# Designing a minibinder for a Schlafen AlbA-2 domain protein

The target is a bacterial Schlafen AlbA-2 domain-containing protein.

Target sequence: MVSIVTLDDIAKLRESSEVECKLAQGRDGKGQLPDDIWESYSAFANTEGGDILLGLKELEDESYQLAGIENTEKVIDELWQGLNNKTVTNANLIPKNWIKVVTIAGKNIIHILVPKAAPSQKPIYIKSDPLKGTYVRLGSADMQQDAITVSRLLAEQGQIIDAGLV

Starting binder sequence: QEEEDAQQEALFAGFGSKDEYVEYIEEKLSLIQGLIDNASSEEVRAEIEEPYEFMKSRLDRFLARHQ

Predicted structure:
């Protein structure tokens, strides 16, 4: 879990195996959920979890500039609708209160904490497509999982008892 | 084998019916069949077929126990 409260926190921020940052301004500049957020959700869920920060612009030196989101409610609604739509992703692992608006220097960003999926929940995939829609986090990149590993994860779902499911 | 069957029965206990459990497992088999059908090589297909056959065998044993 990364703590982002001040401009100094943003100035030190770099993408990692546990942190992903994205713009979310949309065409009208008011706010739109970035399309590639689902790859990052899948990747974090399938690996070790992580933080997604919306409203940051990546600079040439791989640092981040506070861009902000004018209509955070719209972006959060889009995220929540997608998380609970099985054609977008096969399961929502994120409690609603793990999606937060953070105000820094008069601008708003959205902080999303993605938990690691339990073994019985893997694979977390997108677009109703386990083959092409299962991602894992490798360094700061979201990478497609290979078909052999996906097949083993699906088979293991049929035999794993998650202590949290009792 | 008995340990695997016991684990399967414990998982089944979390479902509301035999039909619901079987549908859950058959959905997984159908997804894996799609991976088999789209395998890029014979070597990849053989690797995917192993977990398929494992899961199918466990389902067949379950059905035999719950006739």
């Amino acid at each position: 879990m990364v703590s982002i409260v001040t401009l100094d926190d943003i100035a030190k921020l770099r993408e990692s195996s546990e942190v992903e940052c994205k713009l979310a301004q949309g065409r009208d500049g008011k706010g739109q959920l970035p399309d590639d957020i689902w790859e990052s959700y899948s990747a974090f869920a399938n690996t070790e979890g992580g933080d997604i920060l919306l409203g940051l612009k990546e600079l040439e030196d791989e640092s981040y500039q506070l861009a902000g989101i004018e209509n955070t409610e719209k972006v959060i609604d889009e995220l929540w609708q997608g998380l609970n739509n099985k054609t977008v992703t096969n399961a929502n692992l994120i409690p609603k209160n793990w999606i937060k608006v953070v105000t820094i220097a008069g601008k708003n960003i959205i902080h999303i904490l993605v938990p690691k999926a339990a073994p019985s929940q893997k694979p977390i995939y997108i677009k109703s497509d386990p083959l092409k829609g299962t991602y894992v986090r490798l360094g700061s990149a979201d990478m497609q999982q290979d078909a052999i590993t996906v097949s083993r994860l699906l088979a293991e779902q049929g035999q794993i008892i998650d202590a949290g499911l009792v | 084998q008995e340990e695997e069957d016991a684990q399967q029965e414990a998982l089944f206990a979390g479902f509301g019916s035999k039909d619901e459990y079987v549908e859950y497992i058959e959905e997984k088999l159908s997804l894996i069949q799609g991976l088999i059908d789209n395998a890029s090589s014979e070597e990849v297909r053989a690797e995917i077929e192993e977990p398929y056959e494992f899961m199918k065998s466990r389902l067949d044993r379950f059905l035999a126990r719950h006739q």

Every structure and binding outcome described here is computed rather than measured.

1. Replace the binder's lysine 28 with arginine, and what you get is a large predicted improvement in binding over the starting design. Lys28, on helix 2, hydrogen-bonds to target Gln157, whereas Arg28 bonds to the backbone of target Ser120, Lys122, Leu153 and Leu154. Arginine's flat guanidinium group can donate to several carbonyl oxygens at once, which probably explains the gain. The binder also repositions: its Tyr24 and Arg58 engage target Glu156 and its Phe54 meets target Gln157, while contacts with target Pro130 and Gly158 lapse. This variant becomes the incumbent, the design on which further replacements are made.

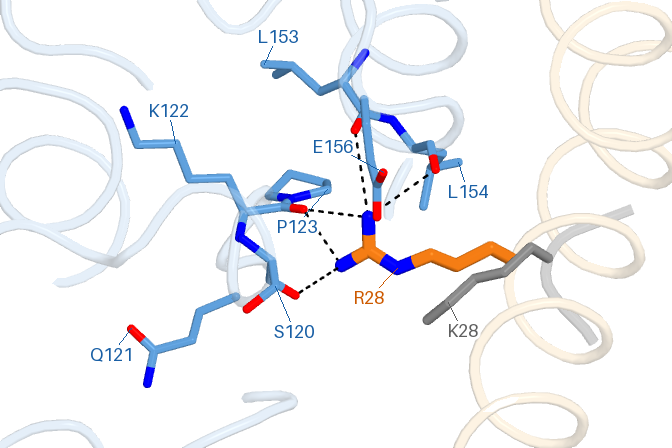
Lysine 28 to arginine, with the old side chain gray, the new one orange, and target residues including Ser120, Lys122, Leu153 and Leu154 blue. Each close-up shows one of several predicted models, with close polar atoms joined by dashes; some don't hold up in repeat predictions, and the text doesn't count them.

2. The expectation is that arginine 28 to methionine greatly weakens binding. The variant has no reliable modelled position on the target. Methionine is long and flexible, but its side chain donates no hydrogen bonds, suggesting that reach alone cannot replace arginine's hold on the target backbone. The incumbent keeps Arg28.

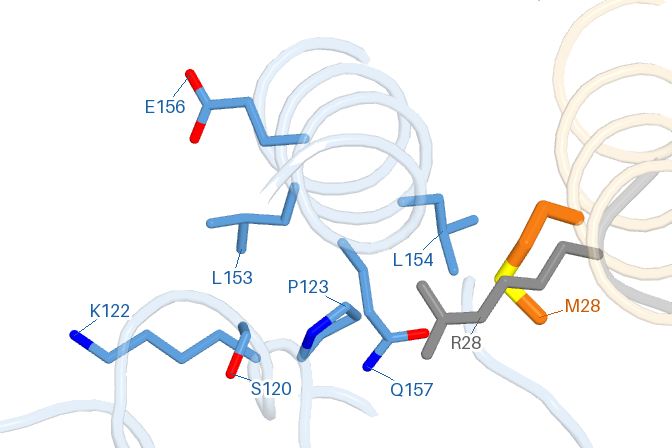
Arginine 28 to methionine, near target Ser120, Lys122, Leu153 and Leu154.

3. The predicted interaction between the target and the phenylalanine 12 to tyrosine variant is essentially unaffected. Neither ring, on binder helix 1, makes lasting contact with the target, so the added hydroxyl presumably has no partner there. Phe12 stays.

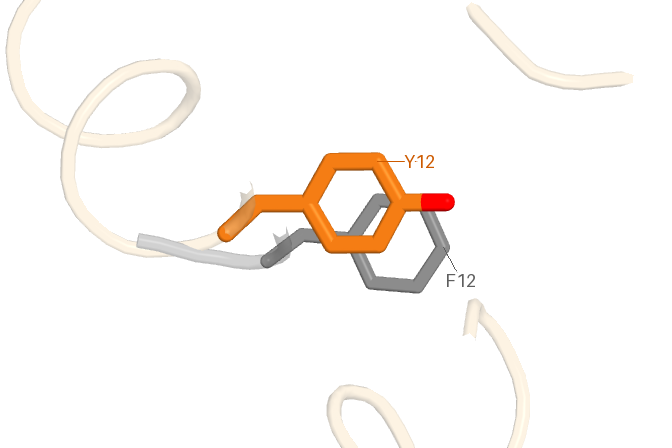
Phenylalanine 12 to tyrosine, with no target residue close enough to draw.

4. Methionine 55 to leucine is predicted to be roughly neutral for binding, relative to the incumbent. From binder helix 3, either side chain rests against target Ala155. That small nonpolar surface seems equally suited to a straight or a branched partner. The replacement is not carried forward.

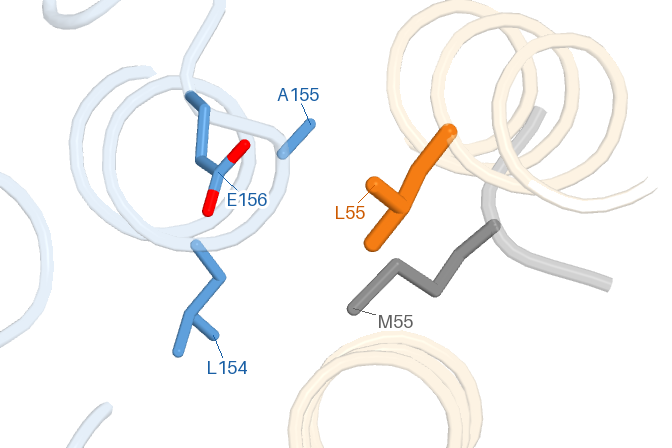
Methionine 55 to leucine, beside target Leu154, Ala155 and Glu156.

5. A variant combining leucine 11 to threonine with tyrosine 24 to histidine is set against the incumbent, and its computed binding is superior. Binder position 11, on helix 1, only grazes target Ser120 and Glu156 before and after. On helix 2, His24 lies against target Ser120 and hydrogen-bonds to Glu156, as Tyr24 does. What is new is a salt bridge between binder Arg28 and target Glu156. Smaller neighbours may let those charges approach, but neither replacement can be credited separately. Both enter the new incumbent.

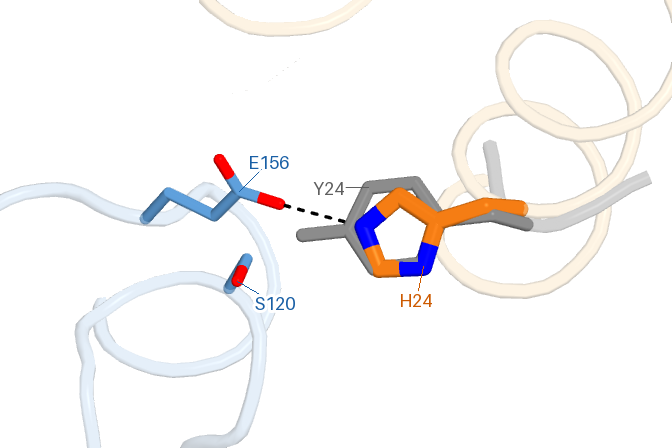
Tyrosine 24 to histidine, with target Ser120 and Glu156.

6. Should the binder carry methionine 55 to alanine and leucine 63 to lysine, its predicted affinity holds about steady. Binder Ala55 still reaches target Ala155, though it gives up methionine's contact with Glu156. Position 63, further along helix 3, has no persistent target partner with either side chain. The salt bridge from binder Glu47 to target Arg152 disappears without evident net cost. The incumbent stands.

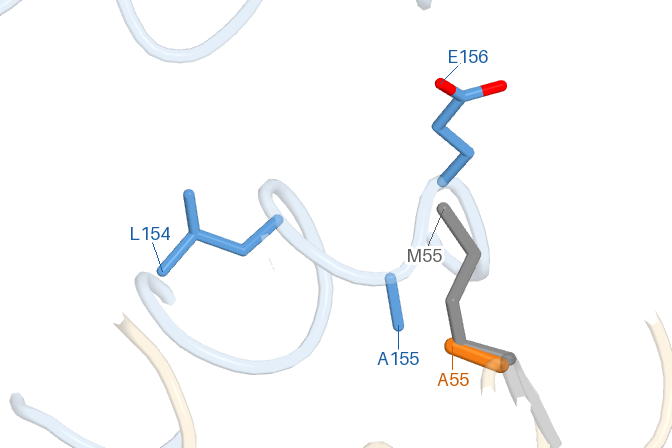
Methionine 55 to alanine, beside target Leu154, Ala155 and Glu156.

7. Change phenylalanine 54 to tyrosine, and you get no appreciable shift in modelled binding. Both rings lean from binder helix 3 onto target Gln157. The shared aromatic ring probably supplies the contact, leaving little for the hydroxyl to add. Phe54 is retained.

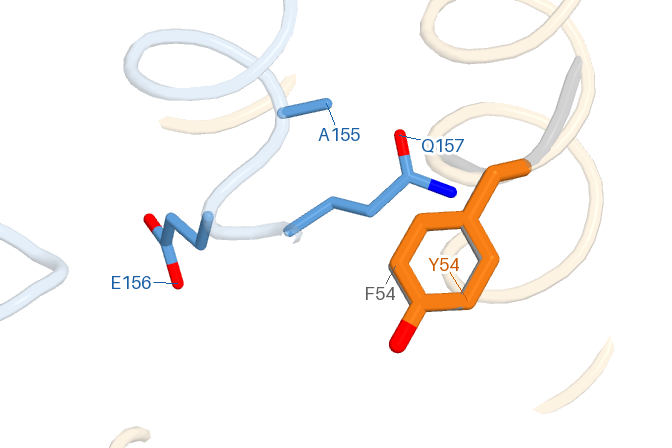
Phenylalanine 54 to tyrosine, near target Ala155, Glu156 and Gln157.

8. The prediction is that asparagine 38 to lysine leaves binding much as it is. In the incumbent, Asn38 on helix 2 has no stable target contact, and the longer lysine merely brushes target Leu131. A leucine side chain offers no partner for a positive charge, which may be why the extra reach earns nothing. Asn38 stays.

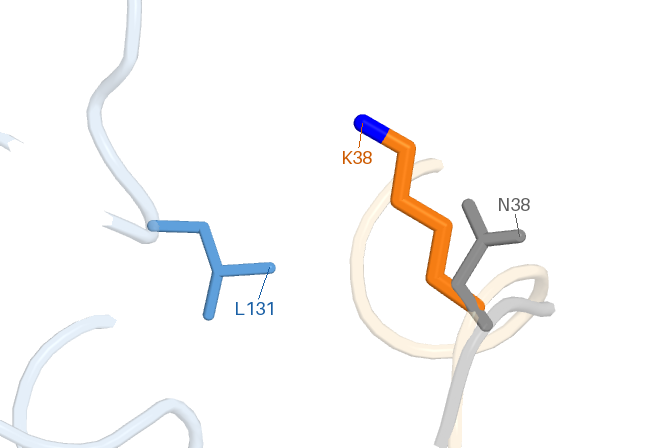
Asparagine 38 to lysine, with target Leu131.

9. With glutamate 53 to alanine and phenylalanine 54 to tyrosine, the computed interaction with the target is largely unaffected. Binder Tyr54 preserves the contact with target Gln157. Its helix 3 neighbour at position 53 does not consistently engage the target in either form, so that negative charge appears dispensable. Neither replacement is adopted.

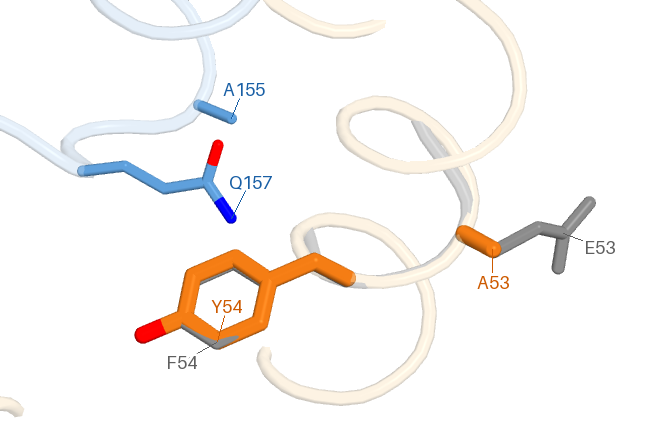
Phenylalanine 54 to tyrosine and glutamate 53 to alanine, with target Ala155 and Gln157.

10. Glutamate 42 to aspartate, paired with phenylalanine 54 to tyrosine, is expected to be about neutral relative to the incumbent. The first shortens an acidic side chain on binder helix 3 that has no regular target contact at either length. The second again keeps a ring against target Gln157. The incumbent is unchanged.

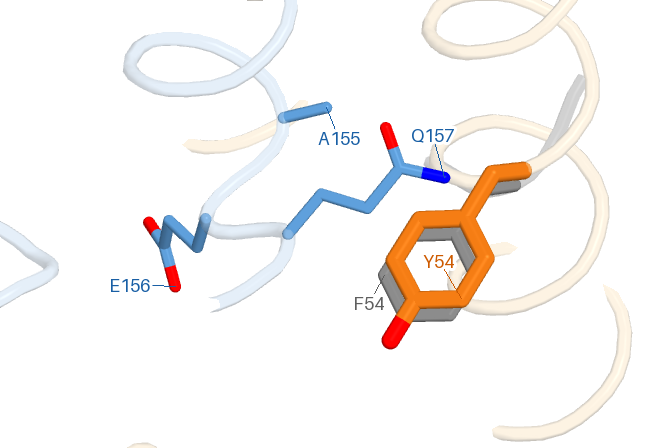
Phenylalanine 54 to tyrosine, alongside target Ala155, Glu156 and Gln157.

11. Set against the incumbent, the variant with valine 44 to glutamate and isoleucine 48 to valine is inferior in predicted binding. On binder helix 3, position 44 trades a glancing contact with target Ile148 for one with Ala147. Binder Val48 keeps isoleucine's contacts with target Ile148 and Ser151 and adds Ala147, while binder Glu47 loses its salt bridge to target Arg152. A charge beside this mostly nonpolar patch, or a looser fit from the smaller valine, could be responsible. The lost bridge is a weaker explanation, since variant 6 tolerates its absence. Both replacements are dropped.

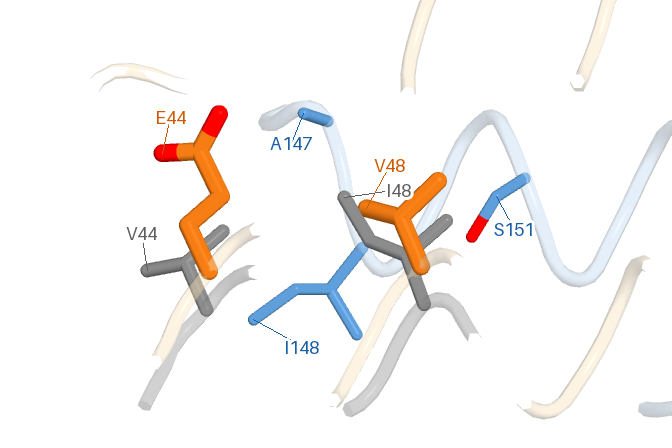
Isoleucine 48 to valine and valine 44 to glutamate, with target Ala147, Ile148 and Ser151.

12. Should the binder carry methionine 55 to alanine alone, its modelled affinity stays about level. As in variant 6, the contact with target Ala155 survives, while the contact with target Glu156 and the bridge from binder Glu47 to target Arg152 go. Most of methionine's length therefore seems unnecessary, though removing it brings no gain. Met55 remains.

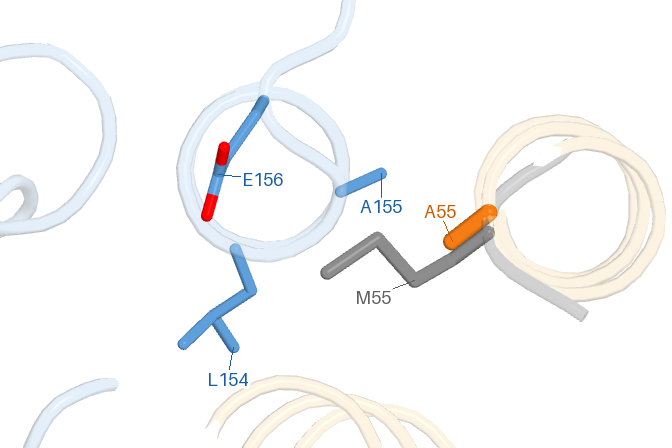
Methionine 55 to alanine, near target Leu154, Ala155 and Glu156.

13. Introduce histidine 24 to tyrosine together with proline 51 to asparagine, and you get a steep decline in predicted binding. Binder Tyr24 bonds to the backbone of target Ser120, and histidine's bond to target Glu156 is lost. On helix 3, Asn51 retains proline's contacts with target Ser151 and Arg152 and adds a hydrogen bond to Ser151. The binder moves, however: its Arg28 and Glu47 lose their salt bridges, and Arg28 takes over from Phe54 against target Gln157. New local hydrogen bonds apparently do not repay this rearrangement, and either replacement could be its cause. The incumbent stands.

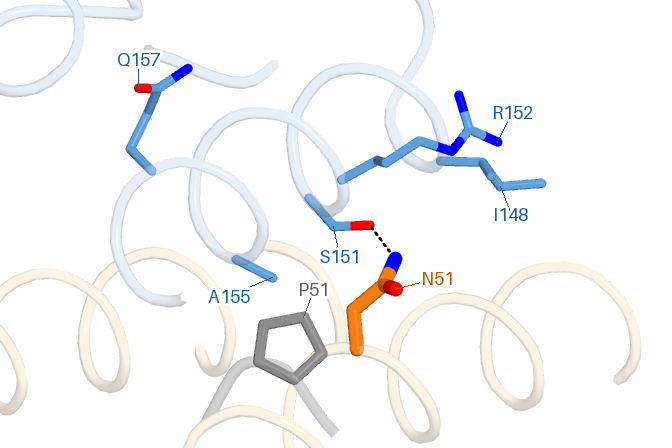
Proline 51 to asparagine, near target Ile148, Ser151, Arg152 and Ala155.

14. The expectation is that leucine 63 to lysine, by itself, sharply weakens binding. Neither side chain maintains contact with the target, yet the binder settles differently. Its His24 leaves target Ser120 and Glu156, and its Arg28 loses the Glu156 salt bridge while gaining contact with target Gln157. The contacts at position 63 explain neither this movement nor why variant 6 tolerates the same replacement alongside Ala55. Leu63 is kept.

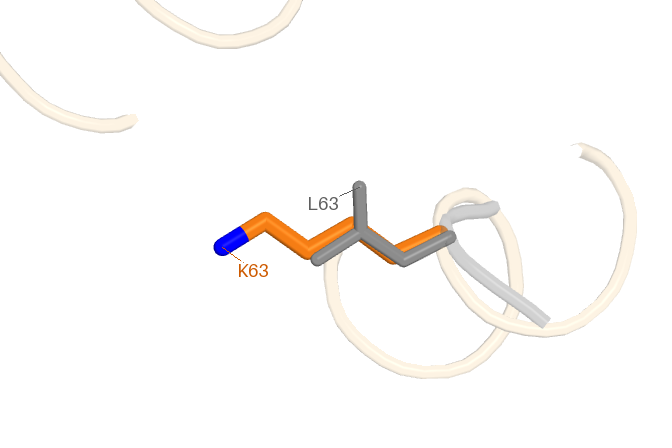
Leucine 63 to lysine, with the old binder overlaid on the new pose and no target residue close enough to draw.

15. With arginine 28 to asparagine and isoleucine 48 to methionine, the predicted interaction with the target suffers severely. No dependable bound arrangement emerges, so the new contacts are unknown. Asparagine can donate hydrogen bonds, but it is uncharged and probably too short to span the target backbone sites that arginine reaches. Binder Met48 may also disturb the fit that isoleucine has against target Ile148 and Ser151. Neither replacement is kept.

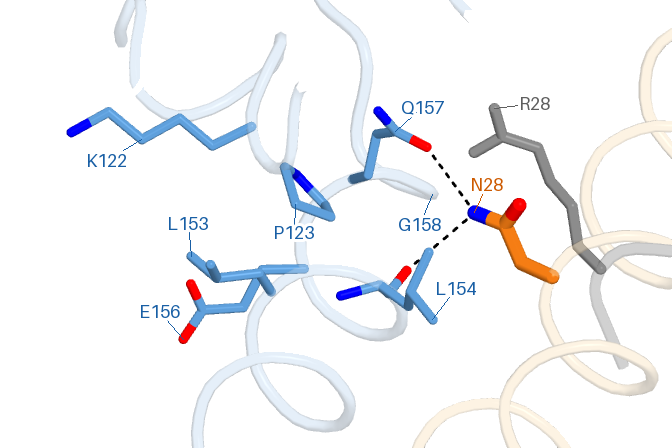
Arginine 28 to asparagine, with target residues including Lys122, Leu153, Leu154 and Glu156.

16. Arginine 28 to valine with phenylalanine 54 to valine is predicted to be highly detrimental to binding, relative to the incumbent. Again the binder cannot be placed with any certainty. A valine side chain can supply neither arginine's hydrogen bonds nor its salt bridge, and offers target Gln157 less surface than phenylalanine. Variant 2 makes the loss of Arg28 the likelier cause, although Val54 may contribute. The incumbent is retained.

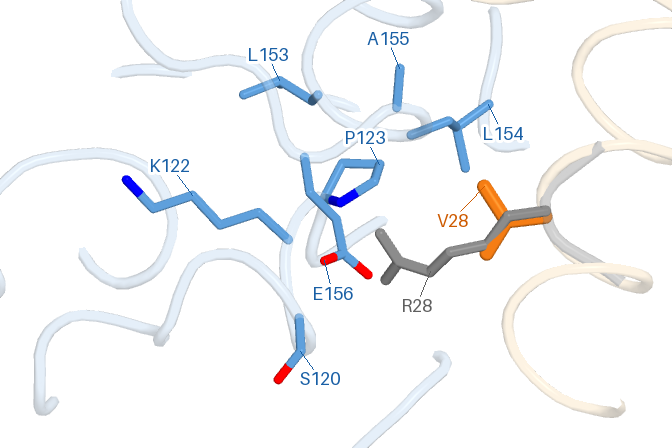
Arginine 28 to valine, overlaid on the earlier design's pose, near target Ser120, Lys122, Leu154 and Glu156.

The best design overall is variant 5, which carries leucine 11 to threonine, tyrosine 24 to histidine and lysine 28 to arginine. Its predicted binding is far better than that of the starting design, and its interface is modelled with confidence.

Final binder sequence: QEEEDAQQEATFAGFGSKDEYVEHIEERLSLIQGLIDNASSEEVRAEIEEPYEFMKSRLDRFLARHQ

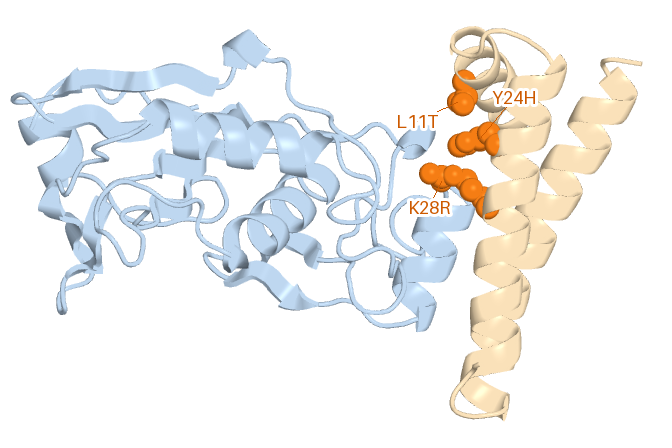
The whole final complex, with the target pale blue, the binder pale orange, and side chains that differ from the start as orange spheres.

Above all, the predictions favor arginine at binder position 28, where a long, positively charged donor can bond to the backbone of target Ser120, Lys122 and Leu154 and pair with Glu156. Lysine fares far worse, as does every variant with methionine, asparagine or valine there. Binder His24 and Thr11 are favored as a pair, with the histidine also bonding to target Glu156.

Around this polar anchor, the favored design uses mostly nonpolar side chains. Binder Leu31, Ile32 and Leu35, which are never varied, cover target Leu131, Val150, Ser151, Leu154 and Ala155, while binder Ile48 and Pro51 meet target Ile148, Ser151 and Arg152. Binder position 54 accepts phenylalanine or tyrosine, position 55 accepts methionine, leucine or alanine, and the Glu47 salt bridge appears optional.

The predictions argue against giving up the binder's Arg28, combining Glu44 with Val48, combining Tyr24 with Asn51, or introducing Lys63 alone. Even for a replacement away from the interface, they favor preserving the arrangement that holds binder His24 and Arg28 against target Glu156.